Antibody Fv designs against a Streptococcus bacteriocin immunity protein

The target is a bacteriocin immunity protein from Streptococcus, or possibly one domain of it: MKYDEKVVDKIINFILNPEITPEERKIFIQYKEVFTQRPDRELQNIMGLAEELRQLAVSNIHIGISLSPEVGKFYKEISTVGEFERNLGRGLISFGIGGS

The starting heavy and light chains, each numbered sequentially, are: VH: EVQLQQSGAELVRPGASVKLSCTTSGFTITDAVIHWVKQRPEQGLEWIGRLDPGNGDTKYDPKFQGKATITVDTSSNTAYLHLSSLTSEDTAVYYCDGQEQYSLELYWGPGTSVTVSS VL: DIVMTQSPSSLTVTTGEKVTMTCKSSQSLYDSLYGLNALTWYQQKPGQSPKLLIYWGSYRASGVPDRFTGSGSGTDFTLSISGVQAEDLAVYYCQNITGNSLTFGAGTKLELK

Here is the predicted structure of the unmutated complex.
């Protein structure tokens, strides 16, 4: 409950952020809906969001790994959810980065 | 159809300047990263620099600072490589290559031959 | 600057043989956050522009046959061709895609007997 509220707030802030790319915004719009429809599947939703952002980042072969600066920071947070959760004492479910 | 088109061969004298073009079709140049690469006869590839998507920022290999300048005309989907103070060492084929942002496809142009001859 | 060292400079093999060539970087190309190496392999056939072969050290580009394998991590990378074919006659280049200068290796020329 508490930790899925915080992730959804961050998603909404990204959707409203003019500095992110259209492709990044599309992913956040999709996952705002995913979190809204299935708030009971927070771990699965976080893993899915992280994987979509990773796939987007690695598609930039020529620039190297590049998400928008703020999206990249967020990706780092959700890709280390277990450590983030332990360090903040929050209810985020611990899991490894699911990029494989 | 996605492709990169490059300008025709150049025969120039030492000390002159030349402007090479690379035009995208099938995608908008502001959505792409463009690299310029030099290949002297029977030699390897040298990275000259790149044009980033969005704001059109450029980066250069230090060896080409002062030699090469990359510019863009977004209305014509064309990037340019300006080479100044040409010497025989500048005789090469110059490639542009490009990737539309968030595409797994990377395309190379056919190259432009530049011959610097006195 | 990251220096990219390819070896050998040339190889001569017969069709059907396995070929291995290496690319060594002066600094690690591994990004632990994404679990990927910032290394690209290109193939340049005689008289042609280069073509993307392998990206992120190990992913084959679209249309690249399964006989091409990129492997390695950090500073040591390998391109292998199992069962070399006549159309594989080319120079192979690696490129780092992370530093301030996106340097190429000098290339490995593959020749067929």
């Amino acid at each position: 409950m508490k930790y899925d509220e915080k992730v959804v707030d961050k998603i909404i802030n990204f959707i409203l952020n003019p500095e992110i790319t259209p492709e990044e915004r599309k992913i956040f719009i999709q996952y705002k809906e995913v979190f809204t429809q299935r708030p009971d599947r927070e771990l699965q939703n976080i893993m899915g969001l992280a994987e979509e952002l990773r796939q987007l980042a690695v598609s930039n072969i020529h620039i190297g790994i590049s998400l928008s600066p703020e999206v990249g920071k967020f990706y780092k947070e959700i890709s280390t959810v277990g450590e983030f959760e332990r360090n903040l004492g929050r209810g985020l479910i611990s899991f490894g980065i699911g990029g494989s | 159809e996605v492709q990169l088109q490059q300008s025709g061969a150049e025969l120039v004298r030492p000390g002159a300047s030349v402007k090479l073009s690379c035009t995208t079709s099938g995608f908008t140049i502001t959505d792409a990263v463009i690299h310029w690469v030099k290949q002297r006869p029977e030699q390897g590839l040298e990275w000259i620099g790149r044009l980033d998507p969005g704001n059109g920022d450029t980066k250069y290999d230090p060896k080409f600072q002062g030699k090469a300048t990359i510019t863009v005309d977004t209305s014509s989907n064309t990037a340019y490589l300006h080479l100044s103070s040409l010497t025989s060492e500048d005789t090469a084929v110059y490639y542009c290559d490009g990737q539309e942002q968030y595409s797994l496809e990377l395309y190379w142009g056919p190259g432009t031959s530049v011959t610097v001859s006195s | 600057d990251i220096v990219m060292t390819q070896s050998p400079s040339s190889l001569t093999v017969t069709t059907g043989e396995k070929v291995t060539m290496t690319c060594k970087s002066s600094q690690s190309l591994y990004d632990s956050l994404y679990g990927l190496n910032a290394l690209t392999w290109y193939q340049q056939k005689p008289g042609q522009s280069p073509k993307l072969l392998i990206y992120w050290g190990s992913y084959r580009a679209s249309g690249v046959p399964d006989r091409f394998t990129g492997s390695g991590s950090g500073t040591d990378f390998t391109l292998s061709i199992s069962g070399v074919q006549a159309e594989d006659l080319a120079v192979y280049y690696c490129q780092n895609i992370t530093g301030n200068s996106l340097t190429f290796g000098a290339g490995t020329k593959l020749e067929l007997k």

All structures and binding effects described here come from computed models of the complex, and none is measured.

The first design, heavy E100R + light G35Y, leaves predicted affinity about the same. Heavy position 100 makes no lasting contact as either Glu or Arg. In CDR-L1, where Gly35 offered nothing, the new tyrosine lies against target Arg54 and hydrogen-bonds to target Glu83. Elsewhere, heavy Tyr102 gains a backbone hydrogen bond to target Ser59, while heavy Val33 loses touch with target His62. The added contacts bring no net gain, and the starting sequence stays.

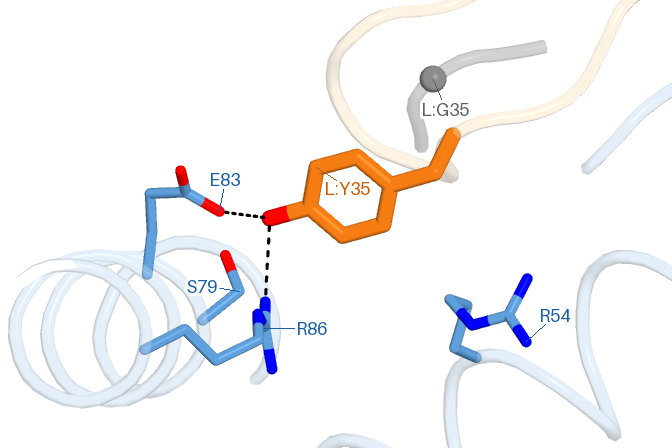
Light G35Y near target Arg54, Ser79, Glu83 and Arg86, with the old side chain gray, the new one orange and target residues blue. Each close-up shows one of several predicted models, with close polar atoms joined by dashes; the description keeps to bonds found in a majority of the models.

Heavy V33Q + light G35Y + light L36V is expected to enhance affinity. In CDR-H1, Gln33 keeps the valine's contacts with target His62 and Ile63 and adds a hydrogen bond to the Ile63 backbone, which a valine side chain cannot make. Light Tyr35 again meets target Arg54, and the smaller light Val36 still reaches target Val58. No single edit can take the credit, and all three go forward as the best design so far.

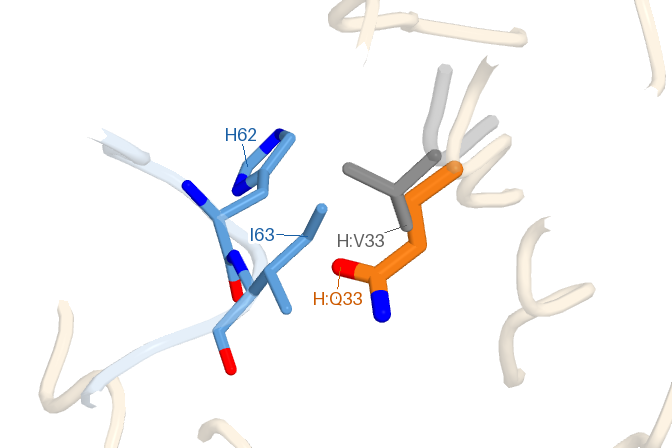
Heavy V33Q beside target His62 and Ile63.

With heavy Y102Q + light Y35M, predicted affinity falls. Tyr102, in CDR-H3, spreads across target Thr21, Glu23, Leu56 and Asn60 and hydrogen-bonds to the Ser66 backbone. Glutamine keeps only the Glu23 contact and the bond from its own backbone to Asn60. Light Met35 still touches target Arg54, so the missing heavy-chain ring is the likelier cause, though light Trp56 also slips off target Ile65. Neither edit is kept.

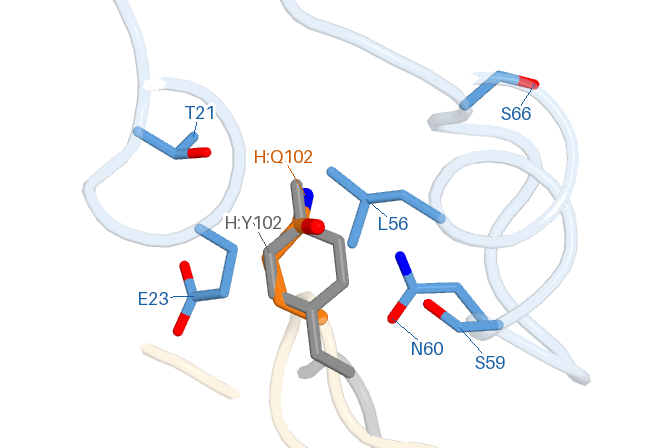
Heavy Y102Q with target Thr21, Glu23, Leu56, Ser59, Asn60 and Ser66.

Heavy D52V + light G99P is computed to be strongly favorable. Neither position, in CDR-H2 and CDR-L3 respectively, has a persistent target contact before or after. What changes is their surroundings: heavy His35 gains a hydrogen bond to target His62, and heavy Gln99 now touches target Ile63 and bonds to its backbone. Removing a charge or stiffening a loop with proline may help the binding site settle, but direct contacts do not explain the effect. The pair joins the best design so far.

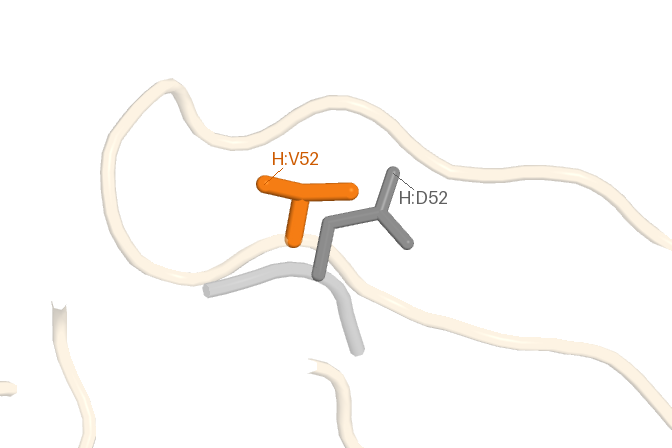
Heavy D52V, with no target residue close enough to be drawn.

Predicted affinity falls sharply with heavy Q33G + heavy Q99K + heavy L106I. Heavy Gln99 had hydrogen-bonded to the backbone of target Ile61, His62 and Ile63, a job suited to an amide that both donates and accepts. Lysine only donates, and it bonds to the target Ser59 backbone instead. Gly33 hardly reaches target Ile63, and Ile106 keeps target His62 but loses Ile61. The binder shifts on the target, picking up other contacts but breaking the bonds from heavy Asp97 to His62 and heavy Gln101 to Ser66. The edits are dropped.

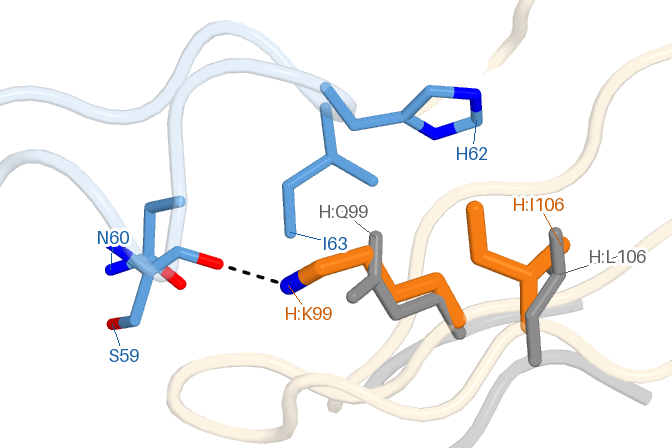
Heavy Q99K + heavy L106I near target Ser59, Asn60, His62 and Ile63, with the old binder laid onto the new pose.

Heavy L104P + light Y34F + light W56L is expected to reduce affinity greatly. The model no longer places the binder reliably, so only the old contacts can be read. Heavy Leu104 lay against target Ser59 and Asn60, and light Tyr34 against target Arg54, Ala57, Ile65 and Tyr75. Light Trp56, in CDR-L2, covered target Val58, Gly64 and Ile65 and bonded to the backbone of Val58 and Asn60. Leucine lacks that broad ring and its NH, and proline may distort CDR-H3, but the causes cannot be separated. None is retained.

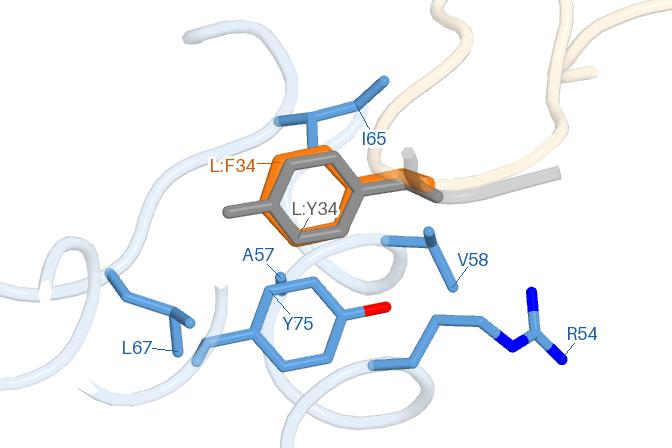
Light Y34F with target Arg54, Ala57, Val58, Ile65, Leu67 and Tyr75.

Heavy Q33L + heavy D97N + light Y34F is computed to be highly unfavorable and is set aside. Again there is no trustworthy complex. Leucine removes the amide beside target Ile63, asparagine neutralizes the hydrogen-bond partner of target His62, and phenylalanine removes the light Tyr34 hydroxyl. Sharing Y34F with the previous design makes that edit suspect without isolating it. Tyr34 bonds to target Arg54 through its backbone, so the contacts show no obvious role for the hydroxyl.

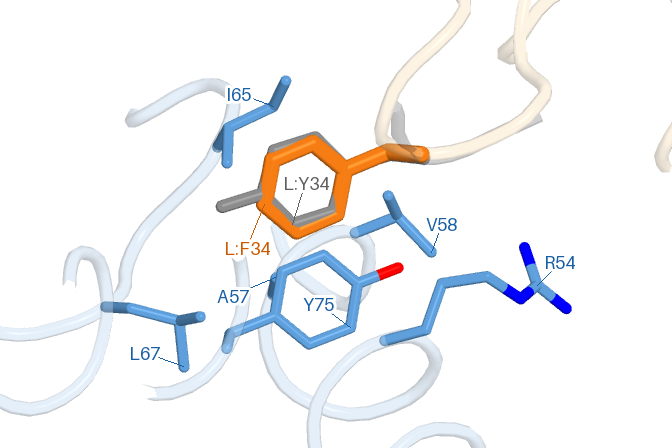
Light Y34F among target Arg54, Ala57, Val58, Ile65, Leu67 and Tyr75.

For heavy Y102K + heavy L104I + light L33E, predicted affinity falls. Lys102 only grazes target Glu23 and Asn60, giving up the tyrosine's wide footprint, and Ile104 keeps target Ser59 but not Asn60. Heavy Gln33 also moves from target Ile63 to His62. Light Glu33 forms a salt bridge with target Lys76, but an exposed ion pair probably cannot repay the lost packing. The best design so far is unchanged.

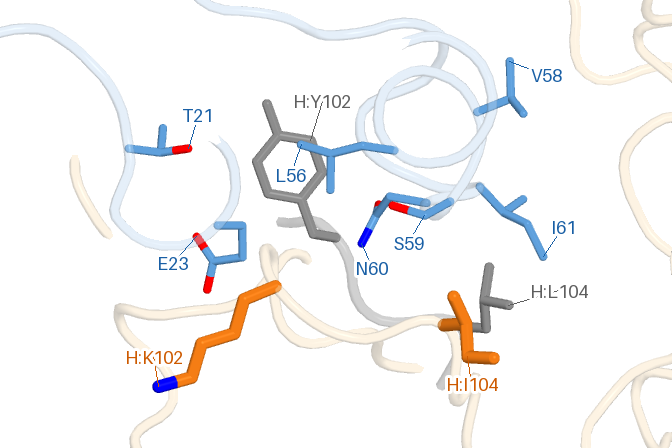
Heavy Y102K + heavy L104I near target Thr21, Glu23, Leu56, Val58, Ser59, Asn60 and Ile61.

Light Y34K, on its own, is expected to reduce affinity severely. No dependable binding mode emerges. The tyrosine sat among target Ala57, Ile65 and Tyr75 and beside Arg54, so lysine plausibly fails by bringing a flexible, positive side chain to a largely nonpolar patch next to another positive charge. Since the designs with phenylalanine also fared badly, a ring alone may not suffice. Tyr34 stays.

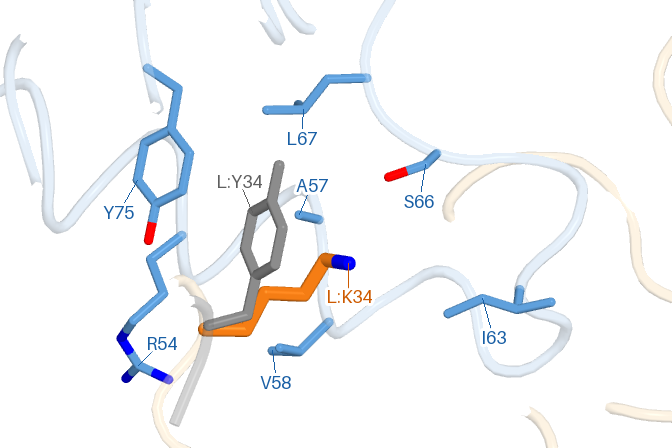
Light Y34K with target Arg54, Ala57, Val58, Ile63, Ser66, Leu67 and Tyr75.

A steep fall in predicted affinity follows heavy Q33D + heavy L106D + light L102P. The model cannot settle on a complex. Two carboxylates replace neutral side chains that touched target Ile63, Ile61 and His62, where shedding their water is probably costly. Light Leu102 only brushed target His62, although proline could disturb CDR-L3. All three edits are discarded.

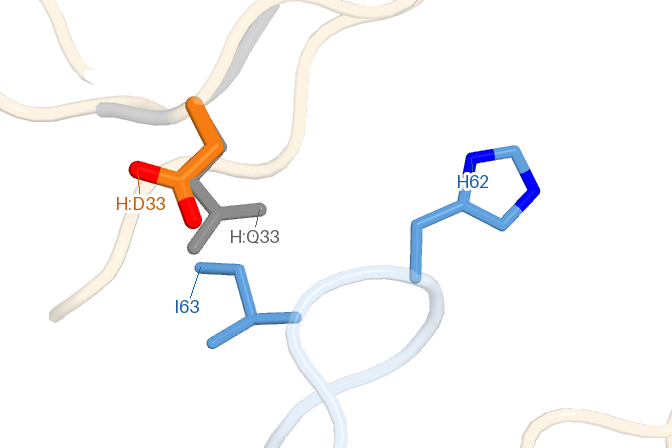
Heavy Q33D near target His62 and Ile63, with the variant laid onto the earlier design's pose.

Light Y59V + light L102F is computed to be unfavorable. Valine loses the faint contact that Tyr59 made with target Arg54, and the larger Phe102 does no more than leucine against target His62. The clearer losses are in CDR-H3, where Gln101 and Tyr102 give up contacts with target Ser66, and Leu106 with target Ile61. This suggests an indirect effect, and the pair is not kept.

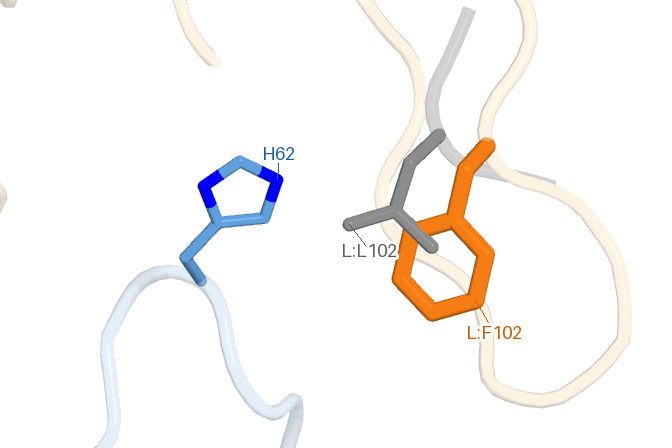
Light L102F beside target His62.

Heavy D97G makes predicted affinity fall drastically. Removing this one side chain, at the base of CDR-H3, takes away a hydrogen bond to target His62 and leaves the binder without a credible placement. A carboxylate is a good acceptor for a histidine NH, and a need for it would also fit the earlier design containing D97N, although glycine may additionally loosen the loop. Asp97 is retained.

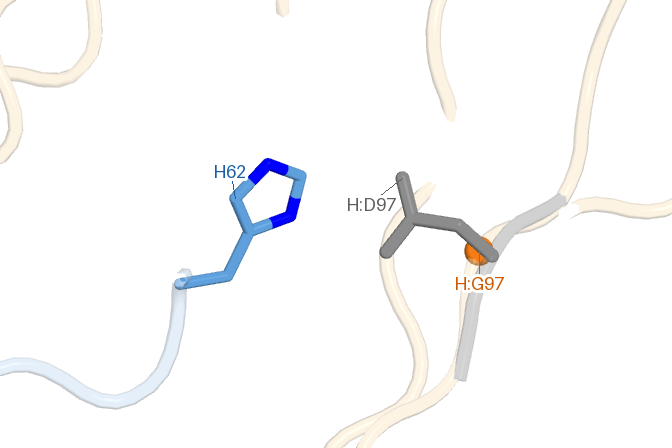
Heavy D97G near target His62, with the variant laid onto the earlier design's pose.

Heavy S103N is expected to enhance affinity. Ser103, in CDR-H3, made a backbone-to-backbone hydrogen bond with target Ser59, whereas asparagine only skims that residue. The contacts therefore do not explain the gain, which might come from the loop's preferred shape. Asn103 enters the best design so far.

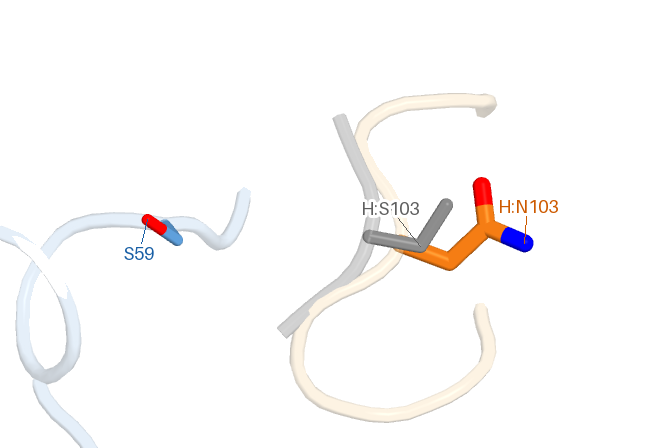
Heavy S103N beside target Ser59.

Predicted affinity falls with light L33W + light W56Y. Trp33 merely reproduces the leucine's contact with target Lys76 and its backbone bond to target Tyr75. Tyr56 still reaches target Val58, Asn60 and Ile65, but loses Gly64 and the bond to the Val58 backbone, suggesting that indole fits this site better. Heavy Tyr102 gains a bond to target Glu24 while CDR-H3 loses contacts with Ser66 and Ile61. Neither edit goes forward.

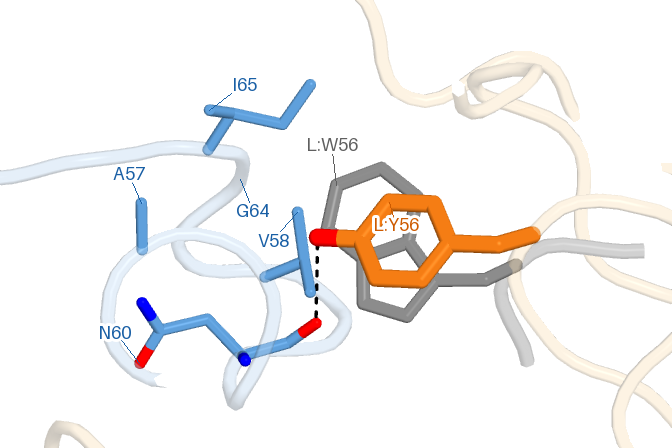
Light W56Y with target Ala57, Val58, Asn60, Gly64 and Ile65.

Heavy Q33D alone is computed to be very unfavorable. Aspartate keeps the contact with target Ile63 and even hydrogen-bonds to its backbone, but heavy Gln99 loses its hold on Ile63 and gains a bond to the target Ser59 backbone. The likely reading is that a charge here is costly to bury and upsets a more valuable neighbor. This edit alone could explain much of the earlier three-edit loss that included it. Gln33 remains.

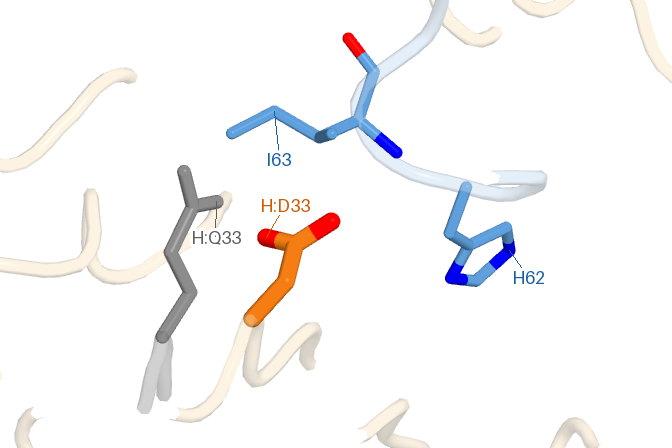
Heavy Q33D next to target His62 and Ile63.

Heavy Q101F + light Y35E + light Y59T is expected to reduce affinity substantially. Phe101 trades a hydrogen bond to target Ser66 for contact with Ile63, while heavy Gln99 loses its Ile63 backbone bond and heavy Tyr102 leaves target Thr21 and Ser66. Light Glu35 fails to engage target Arg54 despite the opposite charge, and light position 59 is out of contact either way. Disruption of the CDR-H3 network is a plausible cause, and the edits are dropped.

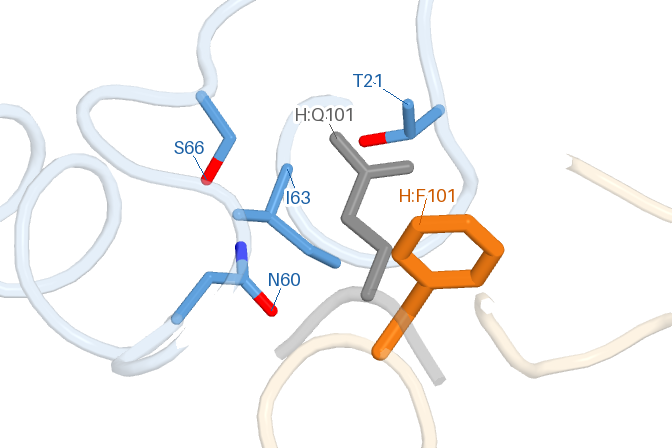
Heavy Q101F with target Thr21, Asn60, Ile63 and Ser66.

Heavy L106V + light L33I is computed to be roughly neutral. Val106 still touches target Ile61 and His62. Ile33 keeps the backbone bond to target Tyr75 and the Lys76 contact and adds packing with Tyr75, while light Ile97 loses touch with target His62. Both positions seem to tolerate these aliphatic swaps, and the best design so far stands.

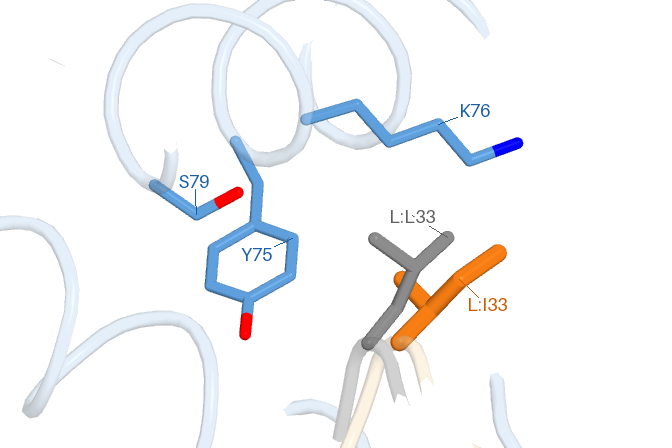
Light L33I near target Tyr75, Lys76 and Ser79.

The best design overall carries heavy V33Q + D52V + S103N and light G35Y + L36V + G99P. Its modelled interface is confident, and its predicted affinity is far above that of the start: VH: EVQLQQSGAELVRPGASVKLSCTTSGFTITDAQIHWVKQRPEQGLEWIGRLVPGNGDTKYDPKFQGKATITVDTSSNTAYLHLSSLTSEDTAVYYCDGQEQYNLELYWGPGTSVTVSS VL: DIVMTQSPSSLTVTTGEKVTMTCKSSQSLYDSLYYVNALTWYQQKPGQSPKLLIYWGSYRASGVPDRFTGSGSGTDFTLSISGVQAEDLAVYYCQNITPNSLTFGAGTKLELK

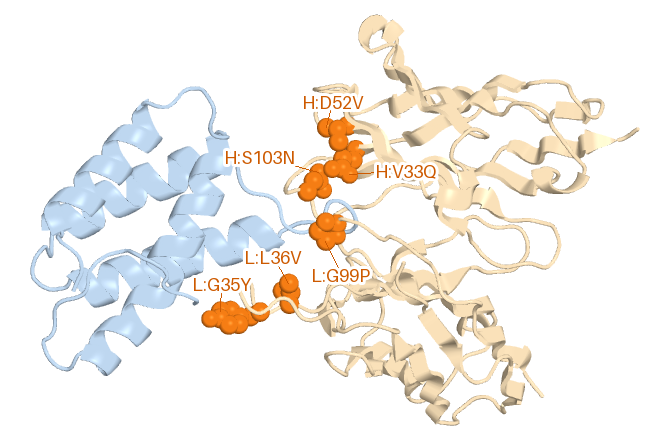
The whole final complex, with the target pale blue, the binder pale orange and side chains that differ from the start as orange spheres.

The predictions favor a binder that grips the target loop from Ser59 to Ser66 with well-placed hydrogen bonds. That means heavy Asp97 for target His62, heavy Gln99 for the backbone of Ile61 through Ile63, heavy Gln101 for Ser66, and a neutral side chain such as glutamine at heavy 33 beside Ile63. Aromatic rings carry the surrounding interface: heavy Tyr102 across target Thr21, Glu23 and Leu56, light Tyr34 among Arg54, Ala57, Ile65 and Tyr75, and light Trp56 over Val58, Gly64 and Ile65. Aliphatic residues suit heavy 104 and 106 and light 33 and 36. Heavy Val52 with light Pro99, and heavy Asn103, are favored despite making little or no contact.

The clearest things to avoid, each computed to be damaging on its own, are aspartate at heavy 33, lysine at light 34 and glycine in place of heavy Asp97. Designs that replace the three main aromatic residues or disturb the CDR-H3 hydrogen bonds also have lower predicted affinity, even when they gain a salt bridge or other contacts elsewhere.